The starting design was a nanobody modelled against a PadR family transcriptional regulator from the Terrabacteria group. Every structure and binding effect described here was computed, and none was measured.

Target sequence: MNTISSDVIRGYIDTIILFLLLNGPSYGYAISKEIREKSDDKYVIKETTLYSAFSRMQKNGYIQSYAGQAENGKKRTYYTITDEGRRHYRDKCEEWVLTKDVIERFITEE

Starting binder sequence: QWQLVESGGGLVQAGGSLRLSCTASGFTLGRYATAWYRQTAGNEREWVAFILDTGSTYYAKSVKGRFTISRDNAKNTVYLQMNSLKPEDTAVYYCATESEGGGSAAFSHWGQGTPVTVSS

Modelled complex:
């Protein structure tokens, strides 16, 4: 089964996560499962990669975290997208359109 | 098995108030995070407010200071008190709760929605 290489997707990991947060709060386990499902199993994000992205995006002001407690005392951290995060997401979408246009001029399937 | 039923929507003039209720059956609501969302025709659902199992509350910027989410564990009910309503608050309001056992979405159980219309 083919999966996308980490080098190819690295520049868009934050954008993918921000997309999943556009519709309100989420948490790490839910986000990782949604990434796998929406990519049709072509991308399975590693836990270390996911939480590194959360840390980076919090530092950059794109998301906020909220600590909660689930049943049995387990901690669950929820994340929400900020206004700056929504702007960053939109900017990356525009960047992708340009990137795709440029690259497709040089790539053939033959 | 798990059900959420919203109520309390209706027609109100700008500047007015409404209190929405979300009553759960089949599970204990206070063991999970609960959120309010709203949706206008042709648009994606917009997050409004969120209450954690711990009781901590959080709000979207557009409603902060005007809306208050709260929970009454004895009635298995979450409320959204909406004050200083604006025509822009017109939407169908949904409550949602996180799934038990870590389903694929953060909020997997949804009510049917309660419509709110704010007239100018």
């Amino acid at each position: 089964m083919n999966t996308i290489s980490s080098d190819v997707i690295r520049g868009y990991i934050d954008t993918i996560i921000l997309f999943l947060l556009l519709n309100g709060p989420s948490y790490g386990y839910a986000i990782s499962k949604e990434i796998r499902e929406k990519s049709d199993d072509k991308y399975v994000i590693k836990e270390t990669t996911l939480y590194s992205a959360f840390s980076r995006m919090q530092k950059n002001g794109y998301i906020q975290s909220y600590a909660g407690q689930a049943e049995n005392g387990k901690k669950r951290t929820y994340y929400t997208i900020t206004d700056e995060g929504r702007r960053h997401y939109r900017d990356k979408c525009e960047e992708w359109v340009l990137t795709k246009d440029v690259i497709e001029r040089f790539i053939t399937e033959e | 098995q798990w059900q959420l039923v919203e109520s309390g929507g209706g027609l109100v003039q700008a500047g007015g108030s409404l209190r929405l209720s979300c009553t759960a059956s089949g599970f204990t609501l206070g063991r999970y995070a609960t959120a309010w969302y709203r949706q206008t025709a042709g648009n994606e659902r917009e997050w409004v407010a969120f209450i954690l199992d711990t009781g901590s509350t959080y709000y979207a910027k557009s409603v902060k200071g005007r809306f208050t989410i709260s929970r009454d564990n004895a009635k298995n009910t979450v409320y959204l008190q909406m004050n200083s309503l604006k025509p822009e608050d017109t939407a169908v309001y949904y409550c949602a709760t996180e799934s038990e056992g870590g389903g694929s979405a953060a909020f997997s159980h949804w009510g049917q929605g309660t419509p709110v219309t704010v007239s100018s």

Residues are numbered sequentially along each chain, not by an antibody scheme.

The binder sat mainly on the target's strands and loops. In its CDR2 loop, Phe50 lay against target Pro25 and Tyr78, Leu52 against target Tyr78, and Tyr58 against target Tyr66, while Asp53 and Thr54 met the strand around target Gln69. In CDR3, Glu98 paired with target Arg76 and Tyr78, and Ala106 and Phe107 covered the target's Pro25 to Tyr27 segment. Framework residues Tyr37 and Trp47 touched the same loop, and Lys61 formed a salt bridge with target Asp83.

## Candidate 1: Position 32

Tyr32His replaced a CDR1 tyrosine that had no consistent contact with the target. Under this substitution, the predicted interaction was essentially unaffected, and the starting design remained the running best. The histidine found no steady partner either, which probably explained the indifference, although the backbone of binder Gly102 gained a hydrogen bond to target Lys33.

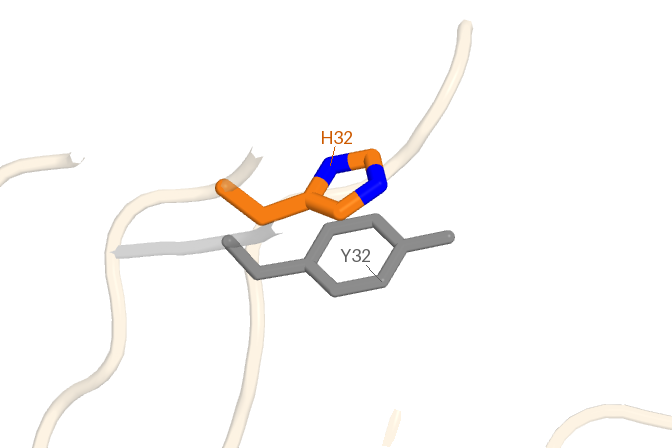
Tyr32His, with the old side chain gray and the new one orange; target residues, blue in close-ups, are too distant to appear here. In every panel, a dashed line is a polar contact in that particular model; the text counts only contacts that most of the models share.

## Candidate 2: Positions 31, 52, 53 and 106

This candidate combined Arg31His, Leu52Tyr, Asp53Leu and Ala106Tyr. In that order, the original residues grazed target Glu71, rested on target Tyr78, hydrogen-bonded to the target's Gln69 backbone, and lay against target Ser26 and Tyr27. The combination impaired predicted binding and was dropped. No reliable pose emerged. The larger tyrosines may have crowded the interface, but no single substitution could be blamed.

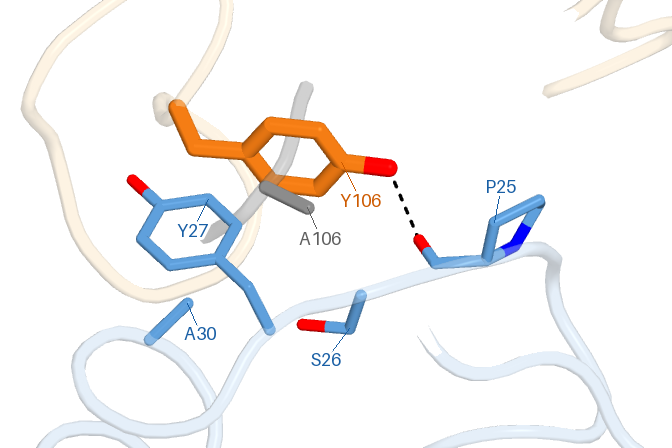
Ala106Tyr beside target Pro25, Ser26, Tyr27 and Ala30.

## Candidate 3: Positions 53, 103, 105 and 106

Asp53Leu was combined with Gly103Asp, Ala105Asn and Ala106Glu. Binder Asp53 and Ala106 held the contacts just described, while Gly103 brushed target Tyr27 and Lys33, and Ala105 brushed target Ala30 and Glu34. The prediction was that these changes weakened binding, so none was kept. The variant could not be placed with confidence, but added negative charge near target Glu34 was one possible cause.

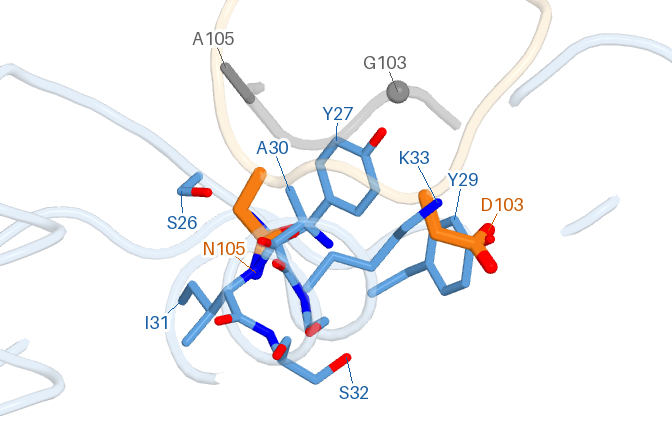
Gly103Asp and Ala105Asn, laid onto the earlier design's pose, near target Ser26 through Lys33.

## Candidate 4: Position 53

Asp53Thr replaced the aspartate that lay against target Gln69 and hydrogen-bonded to its backbone. Compared with the running best, its predicted binding was judged better, and it took that place. Threonine kept the hydrogen bond, though not the packing. Elsewhere, binder Glu44 gained a hydrogen bond to target Asn23, and binder Trp47 reached target Thr80. A neutral hydroxyl plausibly suited this backbone contact because it costs less to remove from water than a carboxylate.

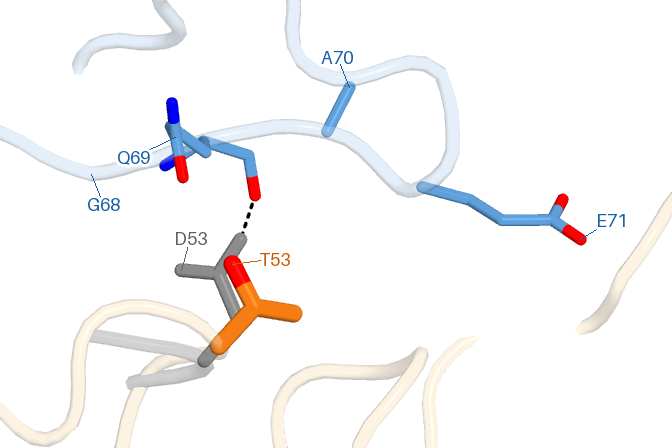
Asp53Thr beside target Gly68, Gln69, Ala70 and Glu71.

## Candidate 5: Positions 31, 54, 98 and 106

Arg31Asp, Thr54Glu, Glu98His and Ala106Ser came together. Binder Glu98 had formed a salt bridge with target Arg76 and a hydrogen bond with target Tyr78. Binder Arg31 skimmed target Glu71, Thr54 touched target Gln69, and Ala106 touched target Ser26 and Tyr27. The computed effect was strongly unfavorable, and the set was discarded. With no dependable pose, losing the salt bridge and adding acids near target Glu71 remained only possible explanations.

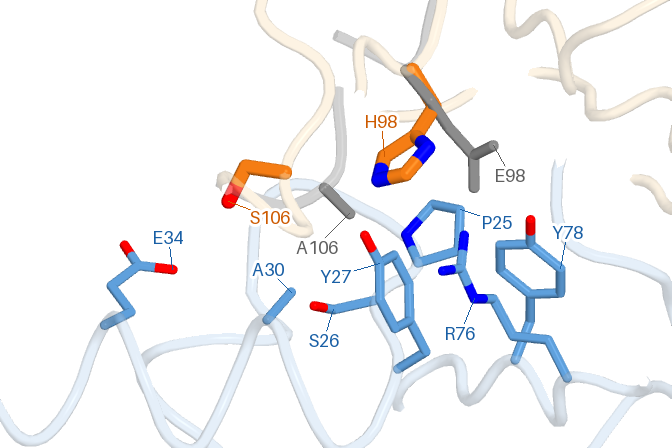
Ala106Ser and Glu98His, laid onto the earlier design's pose, with target residues including Ser26, Tyr27, Arg76 and Tyr78.

## Candidate 6: Position 31

Arg31Asn alone changed the arginine at the edge of target Glu71. What followed was an impairment of predicted binding, and the running best stood. Asparagine made similarly marginal contact, and binder Tyr37 regained a hydrogen bond to the backbone of target Asn23. These contacts did not explain the decline, though a longer-range attraction to the glutamate may have been lost.

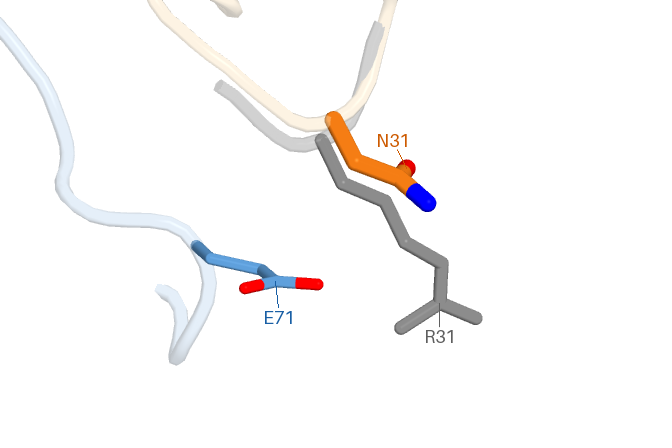
Arg31Asn near target Glu71.

## Candidate 7: Positions 31 and 98

Arg31Asn was paired with Glu98Ile, altering both the neighbor of target Glu71 and the partner of target Arg76 and Tyr78. In this variant, interaction with the target was predicted to be disfavored, and the pair was set aside. Its pose was uncertain. Isoleucine cannot form a salt bridge, but Arg31Asn had already fared worse alone, so the cost of Glu98Ile was unclear.

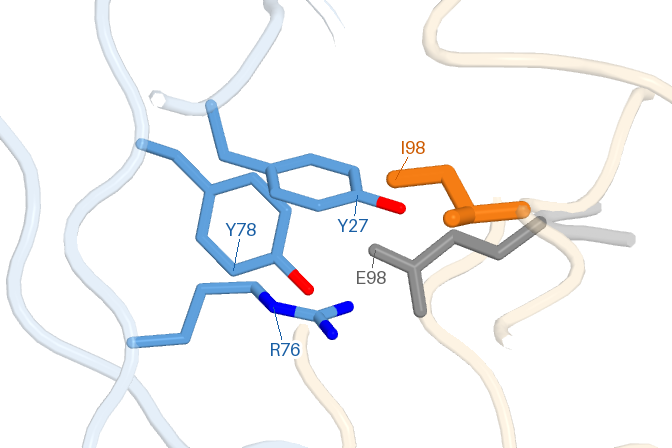
Glu98Ile among target Tyr27, Arg76 and Tyr78.

## Candidate 8: Positions 31, 58, 98 and 102

The substitutions were Arg31Ser, Tyr58Ala, Glu98Arg and Gly102Phe. Binder Tyr58 had rested on target Tyr66 and Glu98 had engaged target Arg76 and Tyr78, whereas Arg31 and Gly102 only grazed target Glu71 and Lys33, respectively. The set reduced modelled binding and was not retained. No trustworthy pose was found, but placing an arginine opposite target Arg76 could have turned attraction into repulsion.

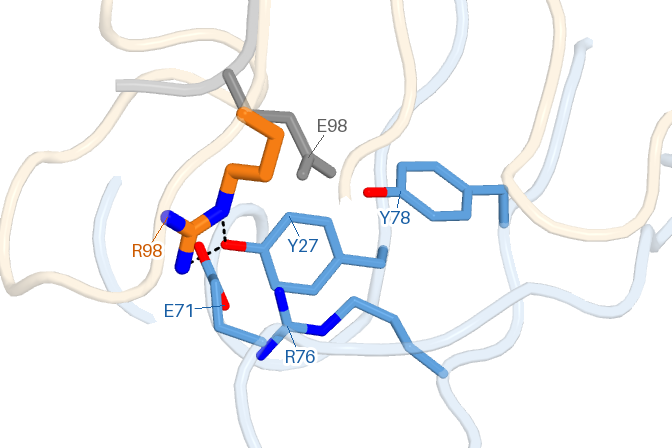
Glu98Arg with target Tyr27, Glu71, Arg76 and Tyr78.

## Candidate 9: Positions 54 and 107

Thr54Val and Phe107Ile changed residues lying against target Gln69 and Pro25, respectively. Binding was predicted to weaken greatly, and both were rejected. The model gave no clear placement. Valine lacks threonine's hydroxyl, and isoleucine lacks the flat aromatic face that suits a proline ring, so either loss, or both, could have mattered.

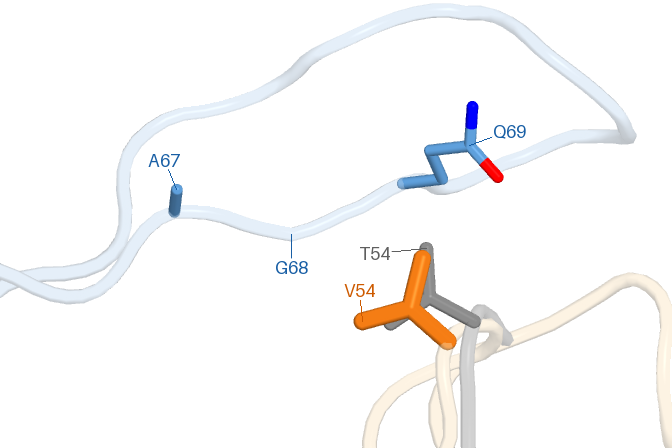
Thr54Val beside target Ala67, Gly68 and Gln69.

## Candidate 10: Position 58

Tyr58Asp exchanged the ring resting on target Tyr66 for a short acidic side chain. Set against the running best, its computed binding was better, and it was carried forward alongside Asp53Thr. Aspartate still touched target Tyr66 and now hydrogen-bonded to it, while binder Phe50 lost contact with target Tyr78. A carboxylate is a good acceptor for a tyrosine hydroxyl, and the new bond probably outweighed the lost packing.

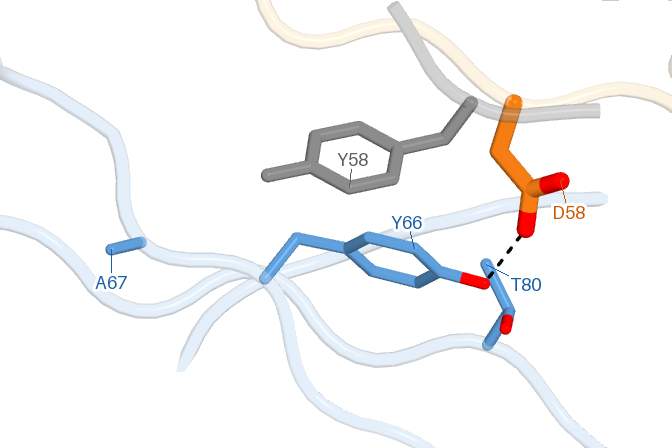
Tyr58Asp with target Tyr66, Ala67 and Thr80.

## Candidate 11: Positions 32, 50, 52 and 103

This candidate carried Tyr32Ile, Phe50Ile, Leu52Met and Gly103Ala. In the running best, binder Tyr32 now hydrogen-bonded to target Glu71, Phe50 lay on target Pro25 and Tyr66, Leu52 touched target Tyr78, and the Gly103 backbone bonded to target Lys33. The predicted effect was highly unfavorable, and nothing was kept. No convincing pose resulted. Reshaping two neighboring hydrophobic residues may have spoiled the central fit, although the other substitutions could also have contributed.

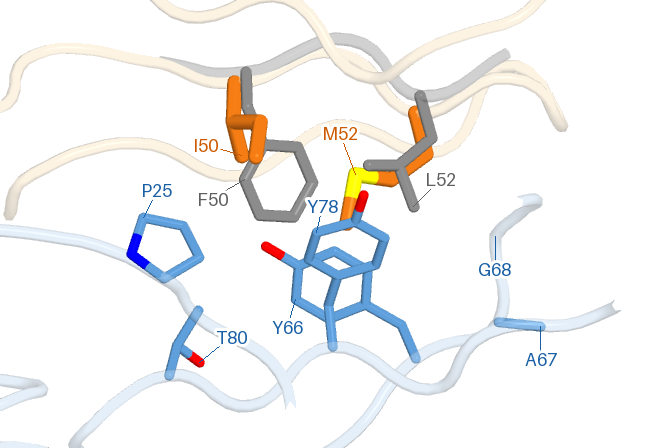
Leu52Met and Phe50Ile with target residues including Pro25, Tyr66, Tyr78 and Thr80.

## Candidate 12: Positions 31, 32, 99 and 100

The binder was changed by Arg31Asn, Tyr32His, Ser99Lys and Glu100Asp. Its Arg31 and Tyr32 had held target Glu71 through a salt bridge and a hydrogen bond, while its Ser99 and Glu100 had no lasting contacts. Predicted binding was enhanced, and all four entered the running best.

Binder Asp100 formed a salt bridge with target Arg76, despite lying near the like charge of target Glu71. Binder His32 rested on that glutamate, Asn31 scarcely reached it, and Lys99 found no steady partner. Binder Glu98 added packing against target Tyr27 and Arg76, as did Lys61 against target Asp83. The new bridge may have helped, but it was not isolated. Arg31Asn, unfavorable alone in an earlier background, was evidently tolerable in this combination.

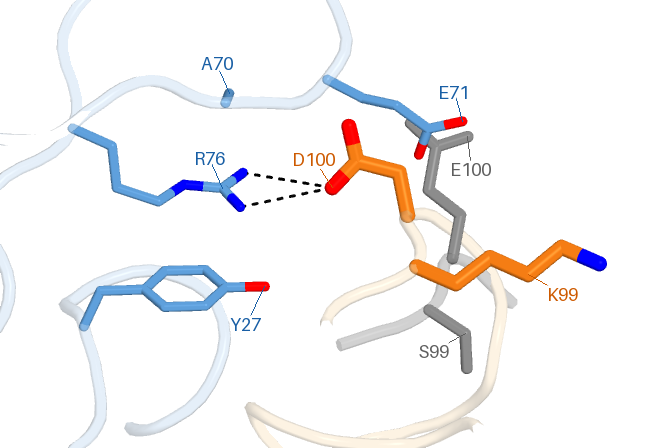
Glu100Asp and Ser99Lys with target Tyr27, Ala70, Glu71 and Arg76.

## Candidate 13: Position 33

Ala33Met lengthened a small CDR1 side chain that touched target Tyr78. Under this substitution, the modelled interaction was disfavored, so alanine stayed. Methionine reached both target Tyr78 and Pro25, and binder Tyr37 and Thr53 regained hydrogen bonds to the target backbone. However, binder Lys61 and Glu98 lost their recently added packing. The extra bulk may have shifted the binder at the expense of its wider fit.

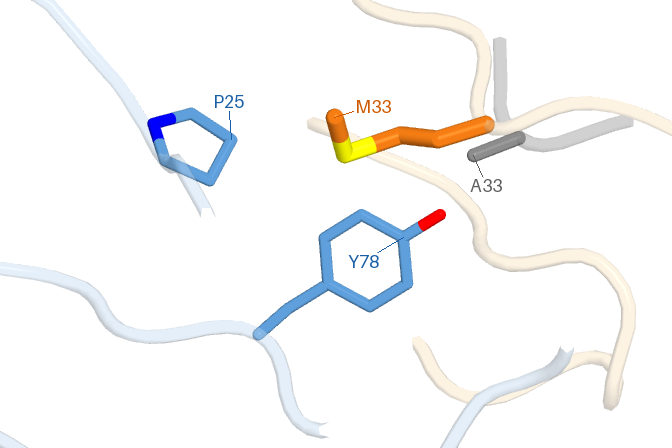
Ala33Met beside target Pro25 and Tyr78.

## Candidate 14: Position 53

Thr53Asn replaced a threonine that by now only brushed target Gly68 and Gln69. It hardly moved predicted binding, and threonine was retained. Asparagine lay against target Gln69 and hydrogen-bonded to its backbone, and binder His32 gained a hydrogen bond to target Glu71. Binder Glu98, however, lost packing against target Tyr27, Arg76 and Tyr78. Gains and losses apparently balanced, suggesting that either neutral polar residue could serve.

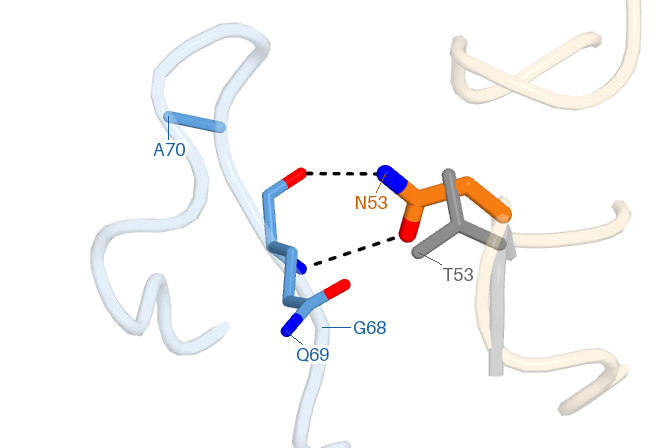
Thr53Asn beside target Gly68, Gln69 and Ala70.

## Candidate 15: Positions 55 and 105

Gly55Asp and Ala105Pro changed a glycine without steady contacts and an alanine that grazed target Ala30 and Glu34. The pair was predicted to strengthen binding, and this candidate became the running best. Binder Asp55 had no consistent partner, and Pro105 only skimmed target Glu34. The backbone of binder Gly103 gained a hydrogen bond to target Tyr27, while Glu98 lost some packing and Asp100 lost its bridge to target Arg76. Direct contacts explained little. Proline may have steadied CDR3, but its effect could not be separated from that of Gly55Asp.

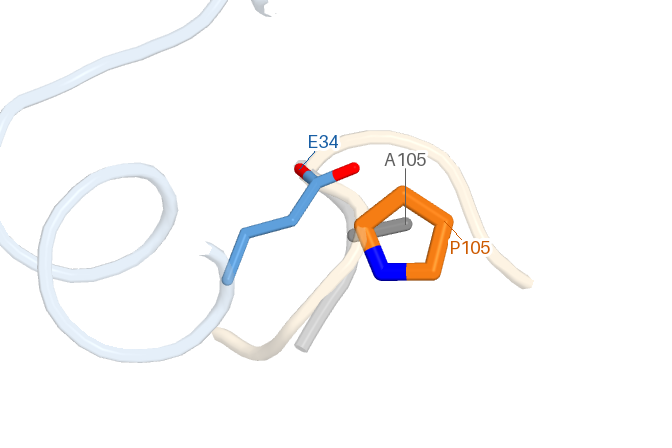
Ala105Pro near target Glu34.

## Candidate 16: Positions 50, 52, 101 and 107

Phe50Trp, Leu52Tyr, Gly101Met and Phe107Ser were introduced together. Binder Phe50 and Leu52 had jointly covered target Pro25, Tyr66, Tyr78 and Thr80. The backbone of binder Gly101 bonded to target Glu71, and Phe107 rested on target Pro25. Predicted binding was judged far worse than that of the running best, which was kept. The pose was unresolved, but crowding at the center and loss of the ring against target Pro25 were plausible causes.

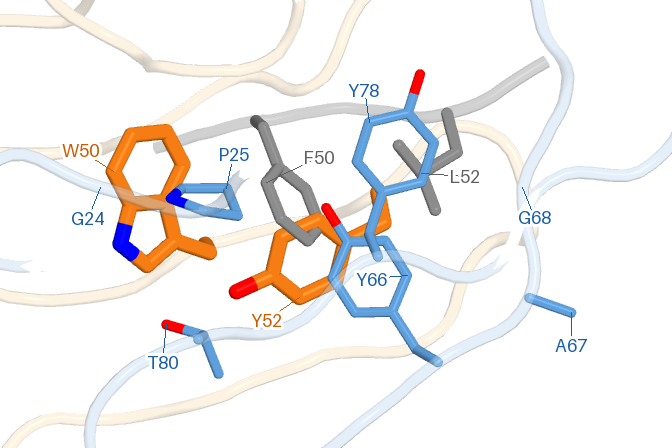
Leu52Tyr and Phe50Trp with target residues including Pro25, Tyr66, Tyr78 and Thr80.

## Candidate 17: Position 98

Glu98Ile, now alone, removed the carboxylate that engaged target Arg76 and Tyr78. Its computed effect on binding was unfavorable, and glutamate stayed. Isoleucine lay against target Tyr27 and Tyr78 but made neither polar interaction. Binder His32, Tyr37 and Asp100 gained hydrogen bonds, whereas Gly103 lost its bond to target Tyr27 and Ser104 its contact with target Lys33. Hydrophobic packing apparently could not replace the matched charge and hydrogen bond.

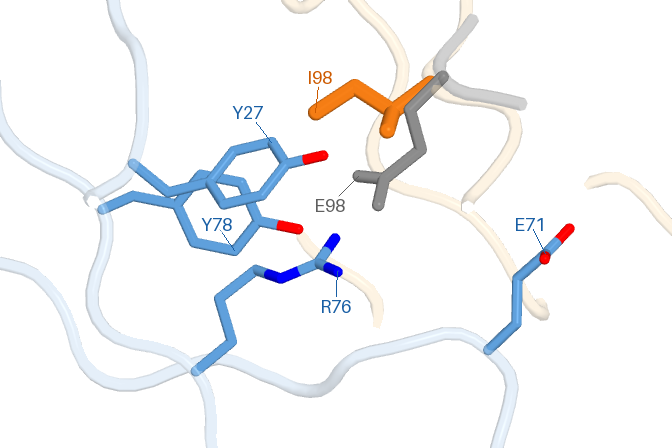
Glu98Ile with target Tyr27, Glu71, Arg76 and Tyr78.

## The resulting design

Candidate 15 was the overall best, carrying Arg31Asn, Tyr32His, Asp53Thr, Gly55Asp, Tyr58Asp, Ser99Lys, Glu100Asp and Ala105Pro. Its predicted binding was far better than that of the starting design, and its interface was modelled with moderate confidence.

Final binder sequence: QWQLVESGGGLVQAGGSLRLSCTASGFTLGNHATAWYRQTAGNEREWVAFILTTDSTDYAKSVKGRFTISRDNAKNTVYLQMNSLKPEDTAVYYCATEKDGGGSPAFSHWGQGTPVTVSS

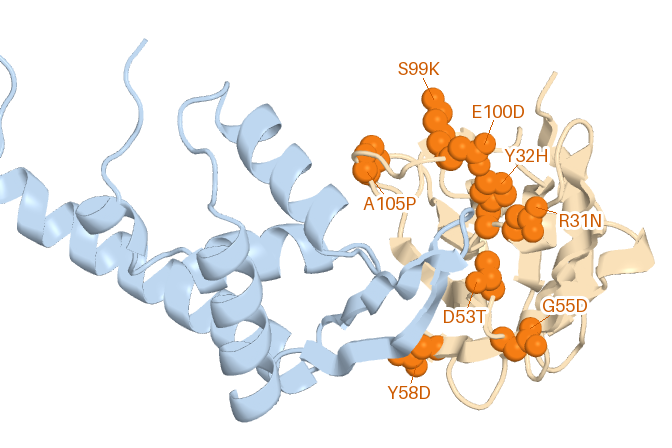
The whole final complex, with the target pale blue, the binder pale orange, and side chains that differ from the start as orange spheres.

The predictions favored a hydrophobic center surrounded by well-matched polar groups. Binder Ala33, Trp47, Phe50, Leu52 and Phe107 covered the patch around target Pro25, Tyr66 and Tyr78, with binder Ala106 alongside on target Ser26 and Tyr27. At the rim, binder Thr54 hydrogen-bonded to the backbone of target Ala67, Lys61 paired with target Asp83, and Gly101, Gly103 and Ser104 bonded to target Glu71, Tyr27 and Glu37, respectively.

Single substitutions gave the clearest preferences for the binder: glutamate at 98 for target Arg76 and Tyr78, aspartate at 58 for target Tyr66, a small neutral polar residue at 53 beside target Gln69, and alanine rather than bulky methionine at 33. The predictions argued against removing the acid at 98 or introducing Arg31Asn on its own. More tentatively, because these changes came only in groups, they argued against reshaping binder Phe50 and Leu52, enlarging Ala106, or giving up the hydroxyl of Thr54 and the ring of Phe107.